# Design review: a nanobody against ThiS

The target is sulfur transfer protein ThiS from Spiribacter.

Target sequence: MTQRIELFGVLREAVGASEVSLDLEPPVTVDEVLEHLQATYPGVMPHLPRVACAVGDEMRSRQSVLAQDETLVLLPPVSGG

Starting nanobody, numbered sequentially along the chain: EVQLVESGGGLVQPGGSLRLSCAASGFTFSDHWMSWVRQAPGKGLEWIGTILDDGRTFYNPSLKSLVTISRDNSKNTLYLQMNSLRAEDTATYYCAASEGEPIPPYGFDGFYWGQGTTVTVSS

In silico complex, binder last:
């Protein structure tokens, strides 16, 4: 299984897609996914420190462990003011 | 001019329910992410949840079982339904419109805020 990630805002722009799959096998932490994501798509690196992380409709800490078939949602600050 | 006006607060008994409203004007409501935040007396701000422009919601896990956030874009209105209220839910409740999407712990910079509506849960 791969780790699925849903992307919004500047992350979507930096990656060029609204959803990606990384070659990671759950269980993995949110931090591990973010490290792999920025290695694959370096353009996200400047934004990741301020990204909120969620699964379903709940926010998750970066130490949280993702189960098989969970999609990680990354919510960046929107640009502007 | 951006305005956010909360209403619906008041006195409610423990175990009761309450629906708060937030009337918005001065911006394109349907394009904005909207949030509810509360502040209990003597406490800091506690994020309740955020609803995206497409209707998806994200909640503070500690409050998820008690609240439901919704929006009516035709009325430029944000709602907070609260159920099974407890004395610890006594607080001033604020709606906020984000120019960005700051989710705690990432701060509240760039928000437009209402003046708040007070909910008191007491017998």
């Amino acid at each position: 299984m791969t780790q699925r990630i849903e992307l919004f805002g500047v992350l979507r722009e930096a990656v060029g897609a609204s959803e990606v799959s990384l070659d990671l096998e759950p269980p993995v932490t949110v931090d591990e996914v973010l490290e792999h994501l920025q290695a694959t798509y370096p353009g996200v690196m400047p934004h990741l420190p301020r990204v909120a992380c969620a699964v379903g409709d709940e926010m998750r800490s970066r130490q949280s462990v993702l189960a098989q078939d969970e999609t990680l949602v990354l919510l960046p600050p929107v640009s502007g003011g | 001019e951006v305005q956010l006006v909360e209403s619906g607060g008041g006195l409610v008994q423990p175990g009761g329910s309450l629906r708060l409203s937030c009337a918005a004007s001065g911006f394109t409501f349907s394009d904005h992410w909207m949030s509810w935040v509360r502040q209990a007396p003597g406490k800091g701000l506690e994020w309740i949840g955020t609803i995206l422009d497409d209707g998806r919601t994200f909640y503070n896990p500690s409050l998820k079982s008690l609240v439901t956030i919704s929006r009516d874009n035709s009325k430029n209105t944000l709602y907070l339904q609260m159920n099974s209220l407890r004395a610890e839910d006594t607080a001033t409740y604020y709606c906020a419109a984000s120019e960005g999407e700051p989710i705690p712990p990432y701060g509240f910079d760039g928000f437009y805020w209402g003046q708040g509506t007070t909910v008191t849960v007491s017998s």

All structures and effects on binding are computed, not measured.

## Candidate 1

The binder mutation is E to P at position 99, in CDR3, where E99 grazes target V78 and G81. The change leaves predicted affinity essentially unaltered. Proline rests against target V78, apparently adding too little to matter, and the starting design remains the incumbent.

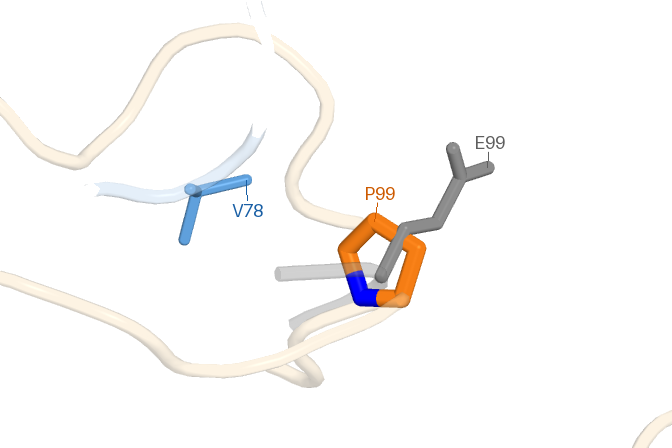
E to P at position 99 beside target V78, with the old binder laid onto the new pose (old side chain gray, new orange, target blue). Dashes in these pictures mark polar contacts in a single prediction; only those that persist from model to model count as bonds in the text.

## Candidate 2

Two binder mutations come together: Y to A at position 59 (CDR2) and Y to F at position 106 (CDR3). Y59 touches target D57 and shares a backbone hydrogen bond with it, while Y106 lies against target V51 and A52. Predicted binding comes out weaker than for the incumbent. No reliable pose emerges, and either mutation could be responsible.

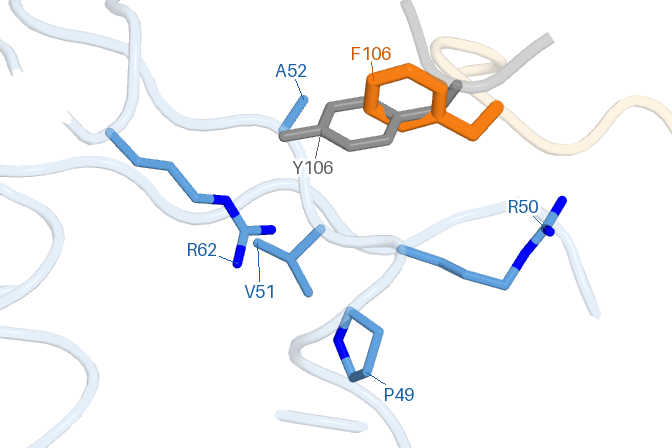
Y to F at position 106, near target R50, V51 and A52.

## Candidate 3

This candidate makes L to W at position 52 (CDR2) and G to L at position 100 (CDR3). Binder L52 contacts target F8, and binder G100 skims target V78. As modeled, the pair appears to impair binding. The pose is uncertain, though added bulk at either site might crowd the interface.

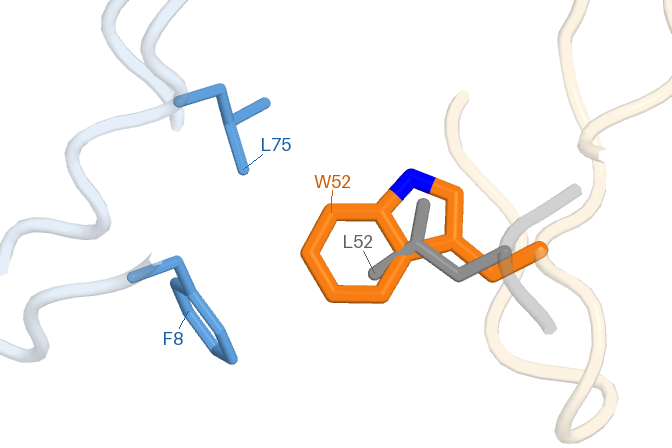
L to W at position 52, near target F8 and L75.

## Candidate 4

The mutation is D to S at position 54, a CDR2 site without steady target contact. It does not appreciably alter predicted affinity, so the incumbent stays. Serine also finds no partner, suggesting that this charge matters little.

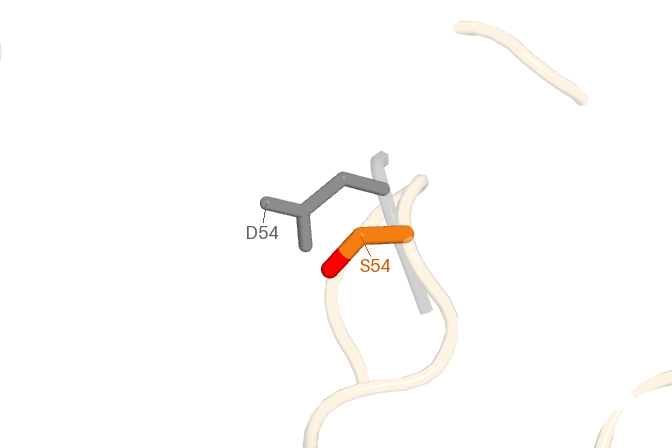
D to S at position 54, with no target residue close enough to draw.

## Candidate 5

The binder takes Y to R at positions 59 and 106, replacing the tyrosines that meet target D57 and target V51 and A52, respectively. Computed binding is weaker than the incumbent's. No dependable pose results. Charged arginine may suit the nonpolar V51 and A52 poorly, but neither mutation is isolated.

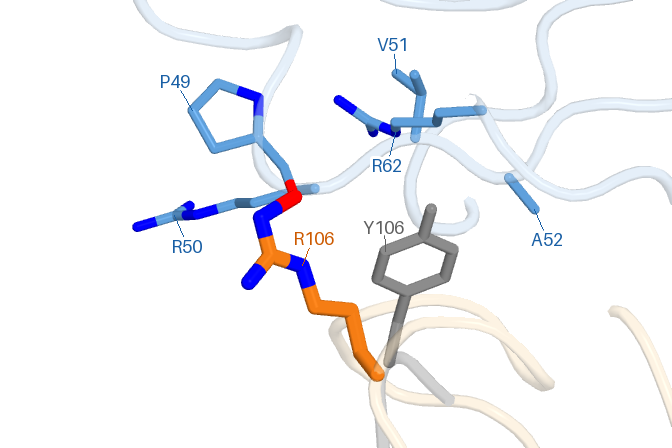
Y to R at position 106, near target R50, V51 and A52.

## Candidate 6

Here F to I at position 58 (CDR2) accompanies E to R at position 101 (CDR3). Binder F58 covers target A54, D57, V73 and L75, while binder E101 brushes target P76, P77 and V78. The modeled pair appears to leave binding about unchanged and is not kept.

I58 meets target A54, D57 and M59, R101 contacts target V78, and binder Y59 gains a backbone hydrogen bond with target M59. These gains may offset the contacts lost with the ring.

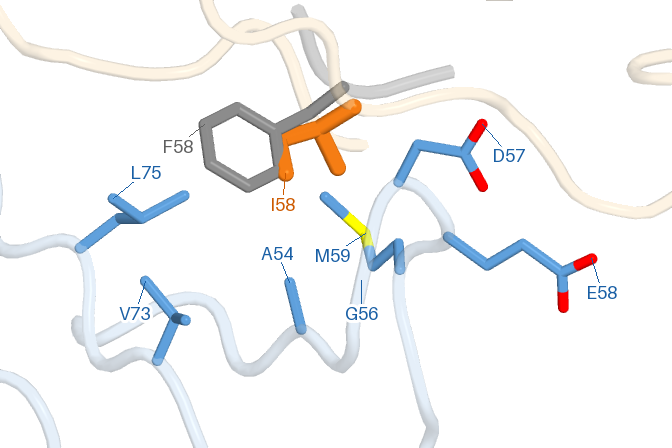
F to I at position 58, among target A54, D57, M59, V73 and L75.

## Candidate 7

The mutation F to N at position 58 replaces the binder ring lying across target A54, D57, V73 and L75. The change decreases predicted affinity. The binder cannot be placed reliably, and a small polar amide probably matches this largely hydrophobic patch poorly.

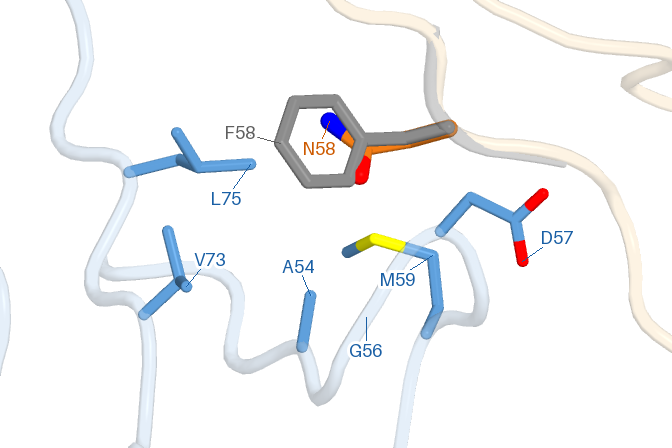
F to N at position 58, laid onto the incumbent's pose near target A54, D57, V73 and L75.

## Candidate 8

The mutation is I to F at position 103, a CDR3 site with no consistent target contact. Predicted binding comes out about equal to that of the incumbent, which stays. The ring reaches target A52, M59 and L75, and the contacts do not explain why this brings no gain.

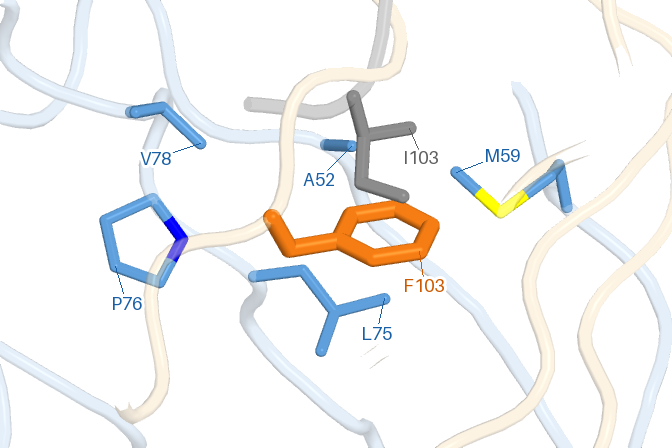
I to F at position 103, with the old binder laid onto the new pose near target A52, M59 and L75.

## Candidate 9

This candidate combines Y to N at position 59 with I to Y at position 103. Binder Y59 engages target D57, while binder I103 has no steady partner. In the model, the combination appears to impair binding. It gives no trustworthy pose, and the two effects cannot be separated here.

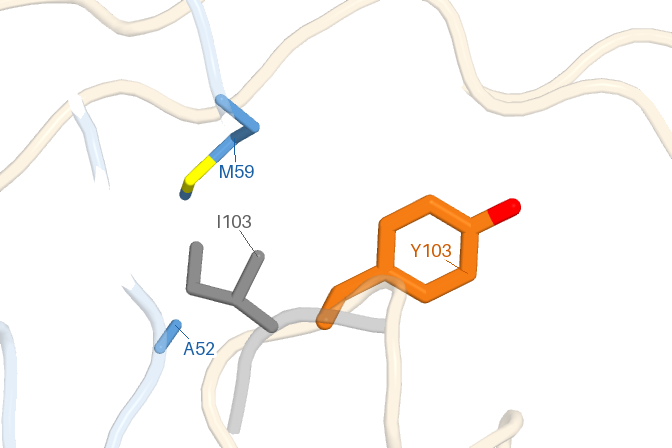
I to Y at position 103, near target A52 and M59.

## Candidate 10

CDR2 receives T to S at position 57 and Y to P at position 59. Binder T57 only grazes target D57, the hydrogen-bond partner of binder Y59. Together the changes decrease predicted affinity. The pose is unresolved, but proline lacks a backbone NH and restricts the chain, so it could distort this segment.

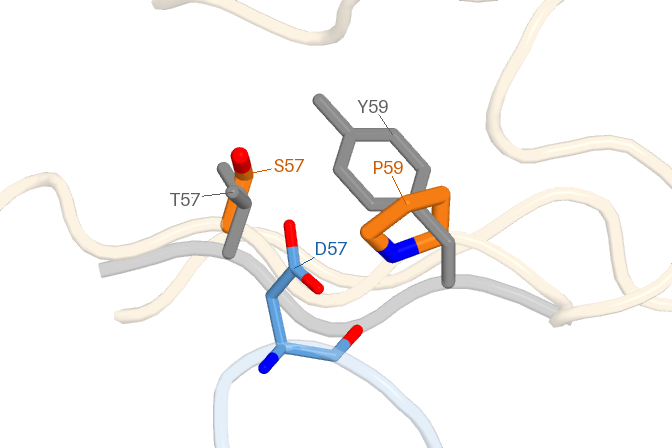
T to S at position 57 and Y to P at position 59, laid onto the incumbent's pose beside target D57.

## Candidate 11

Now Y to N at position 59 joins G to M at position 100. Binder Y59 lies against target D57, and binder G100 lightly touches target V78. Binding is expected to be weaker than the incumbent's. Without a reliable pose, contacts cannot identify the cause.

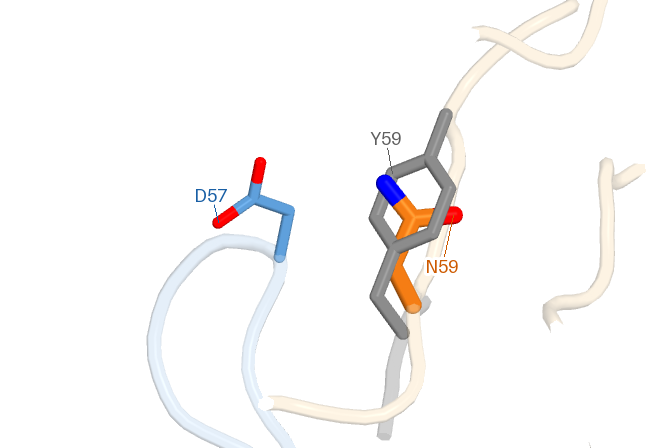
Y to N at position 59, beside target D57.

## Candidate 12

The mutations are L to R at position 52 and E to I at position 101. Binder L52 meets target F8, and binder E101 skims target P76, P77 and V78. When modeled, they appear to impair binding. Placement is uncertain. Losing leucine's fit against F8 is one possible cause, and losing the glutamate is another.

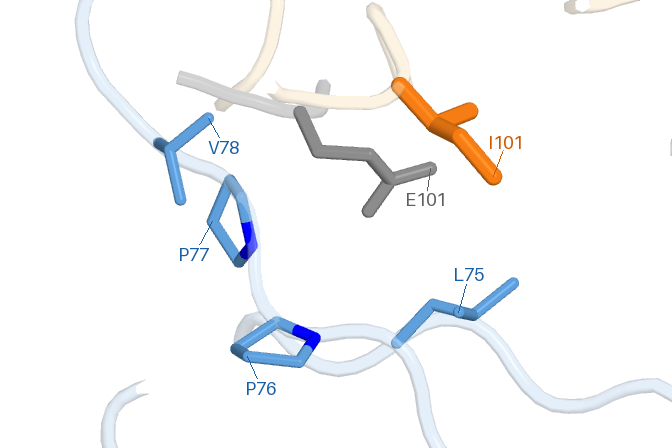
E to I at position 101, near target L75, P76, P77 and V78.

## Candidate 13

The binder carries only Y to N at position 59, its backbone link to target D57. This change alone decreases predicted affinity. No credible pose forms, and the mutation may suffice to explain candidates 9 and 11. Asparagine could make the same backbone bond, so the tyrosine side chain probably contributes something else, perhaps support for CDR2's shape.

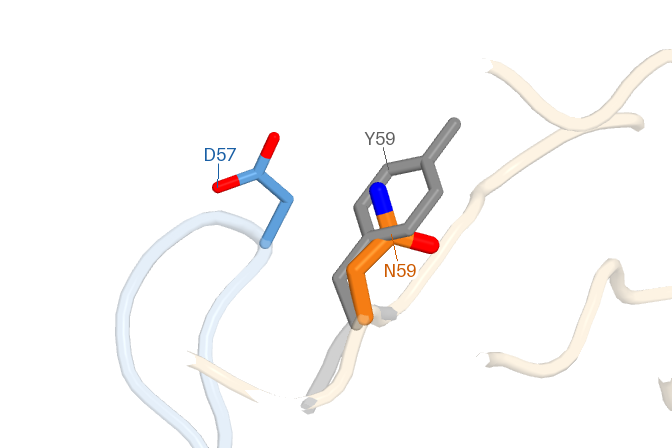
Y to N at position 59, laid onto the incumbent's pose beside target D57.

## Candidate 14

The mutation is F to L at position 58, where the binder contacts target A54, D57, V73 and L75. With leucine, computed binding comes out weaker than for the incumbent. The pose is unreliable, but hydrophobicity alone seems insufficient. Isoleucine may be tolerated in candidate 6 because of its different branching or its companion mutation.

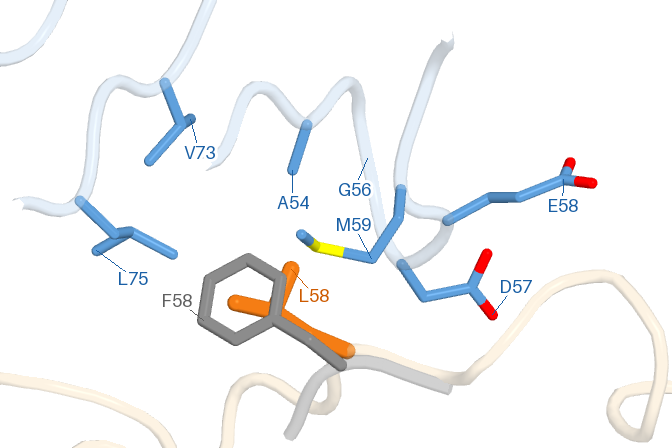
F to L at position 58, among target A54, D57, V73 and L75.

## Candidate 15

The mutation is P to G at position 102, a CDR3 site lacking steady target contact. As modeled, it appears to enhance binding greatly, and this candidate becomes the incumbent.

G102 itself only brushes target P76, P77 and V78. Elsewhere, binder F58 and P61 gain contact with target M59, and binder I103 with target L75, while binder Y59 loses both its contact and its hydrogen bond with target D57. Glycine allows backbone angles that proline forbids, which probably lets CDR3 relax and the binder settle differently.

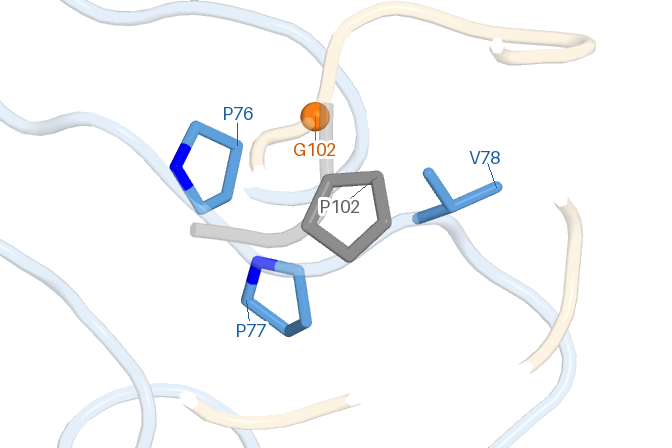
P to G at position 102, with the old binder laid onto the new pose near target P76, P77 and V78.

## Candidate 16

The new incumbent receives G to D at position 107 and F to Y at position 108, two CDR3 sites without steady target contact. The changes increase predicted affinity, and both are kept.

D107 forms a salt bridge with target R50 and rests against target P77, while Y108 finds no regular partner. The charge pairing is a plausible explanation, but neither mutation is tested alone.

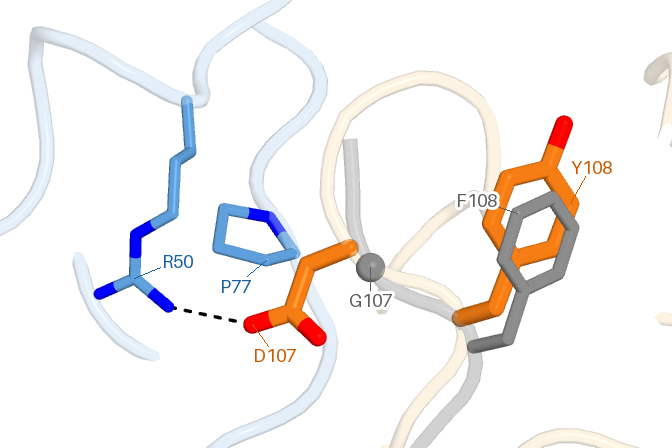
G to D at position 107 and F to Y at position 108, with target R50 and P77.

## What the predictions favor

Candidate 16 is the best design overall, with predicted binding far stronger than the starting nanobody's. It carries G102, D107 and Y108.

Final sequence: EVQLVESGGGLVQPGGSLRLSCAASGFTFSDHWMSWVRQAPGKGLEWIGTILDDGRTFYNPSLKSLVTISRDNSKNTLYLQMNSLRAEDTATYYCAASEGEGIPPYDYDGFYWGQGTTVTVSS

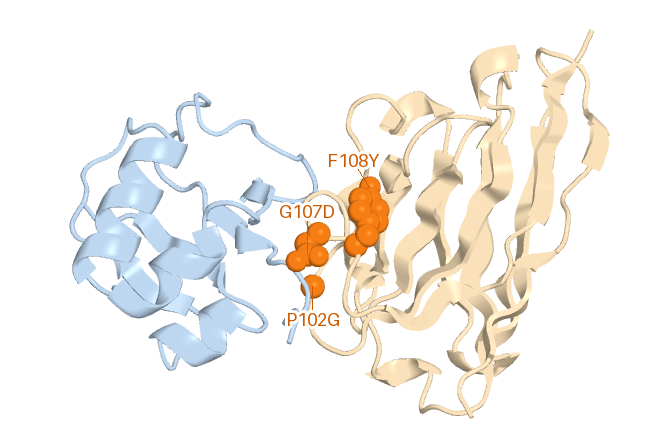
The final complex, with the target pale blue, the binder pale orange and mutated side chains as orange spheres.

The predictions favor a hydrophobic center with an aromatic ring at binder position 58, covering target A54, M59 and L75. Binder W33 and L52 meet target F8, binder W47 and P61 meet target M59, and binder Y106 lies along target R50, V51 and A52. Binder I103 contacts target L75 and hydrogen-bonds to the backbone of target P76, while binder F111 contacts target V78.

Complementary charges surround this center. Binder R56 and K64 pair with target E6 and D57, and binder E101 and D107 with target R12 and R50, respectively. The clearest single gain comes from glycine at binder position 102, probably through backbone freedom.

The predictions disfavor asparagine or leucine at binder position 58. Every candidate replacing binder Y59 also fares worse, although its direct contact proves dispensable. Replacements of binder L52 and Y106 are tested only in pairs, so the case for keeping them is less certain.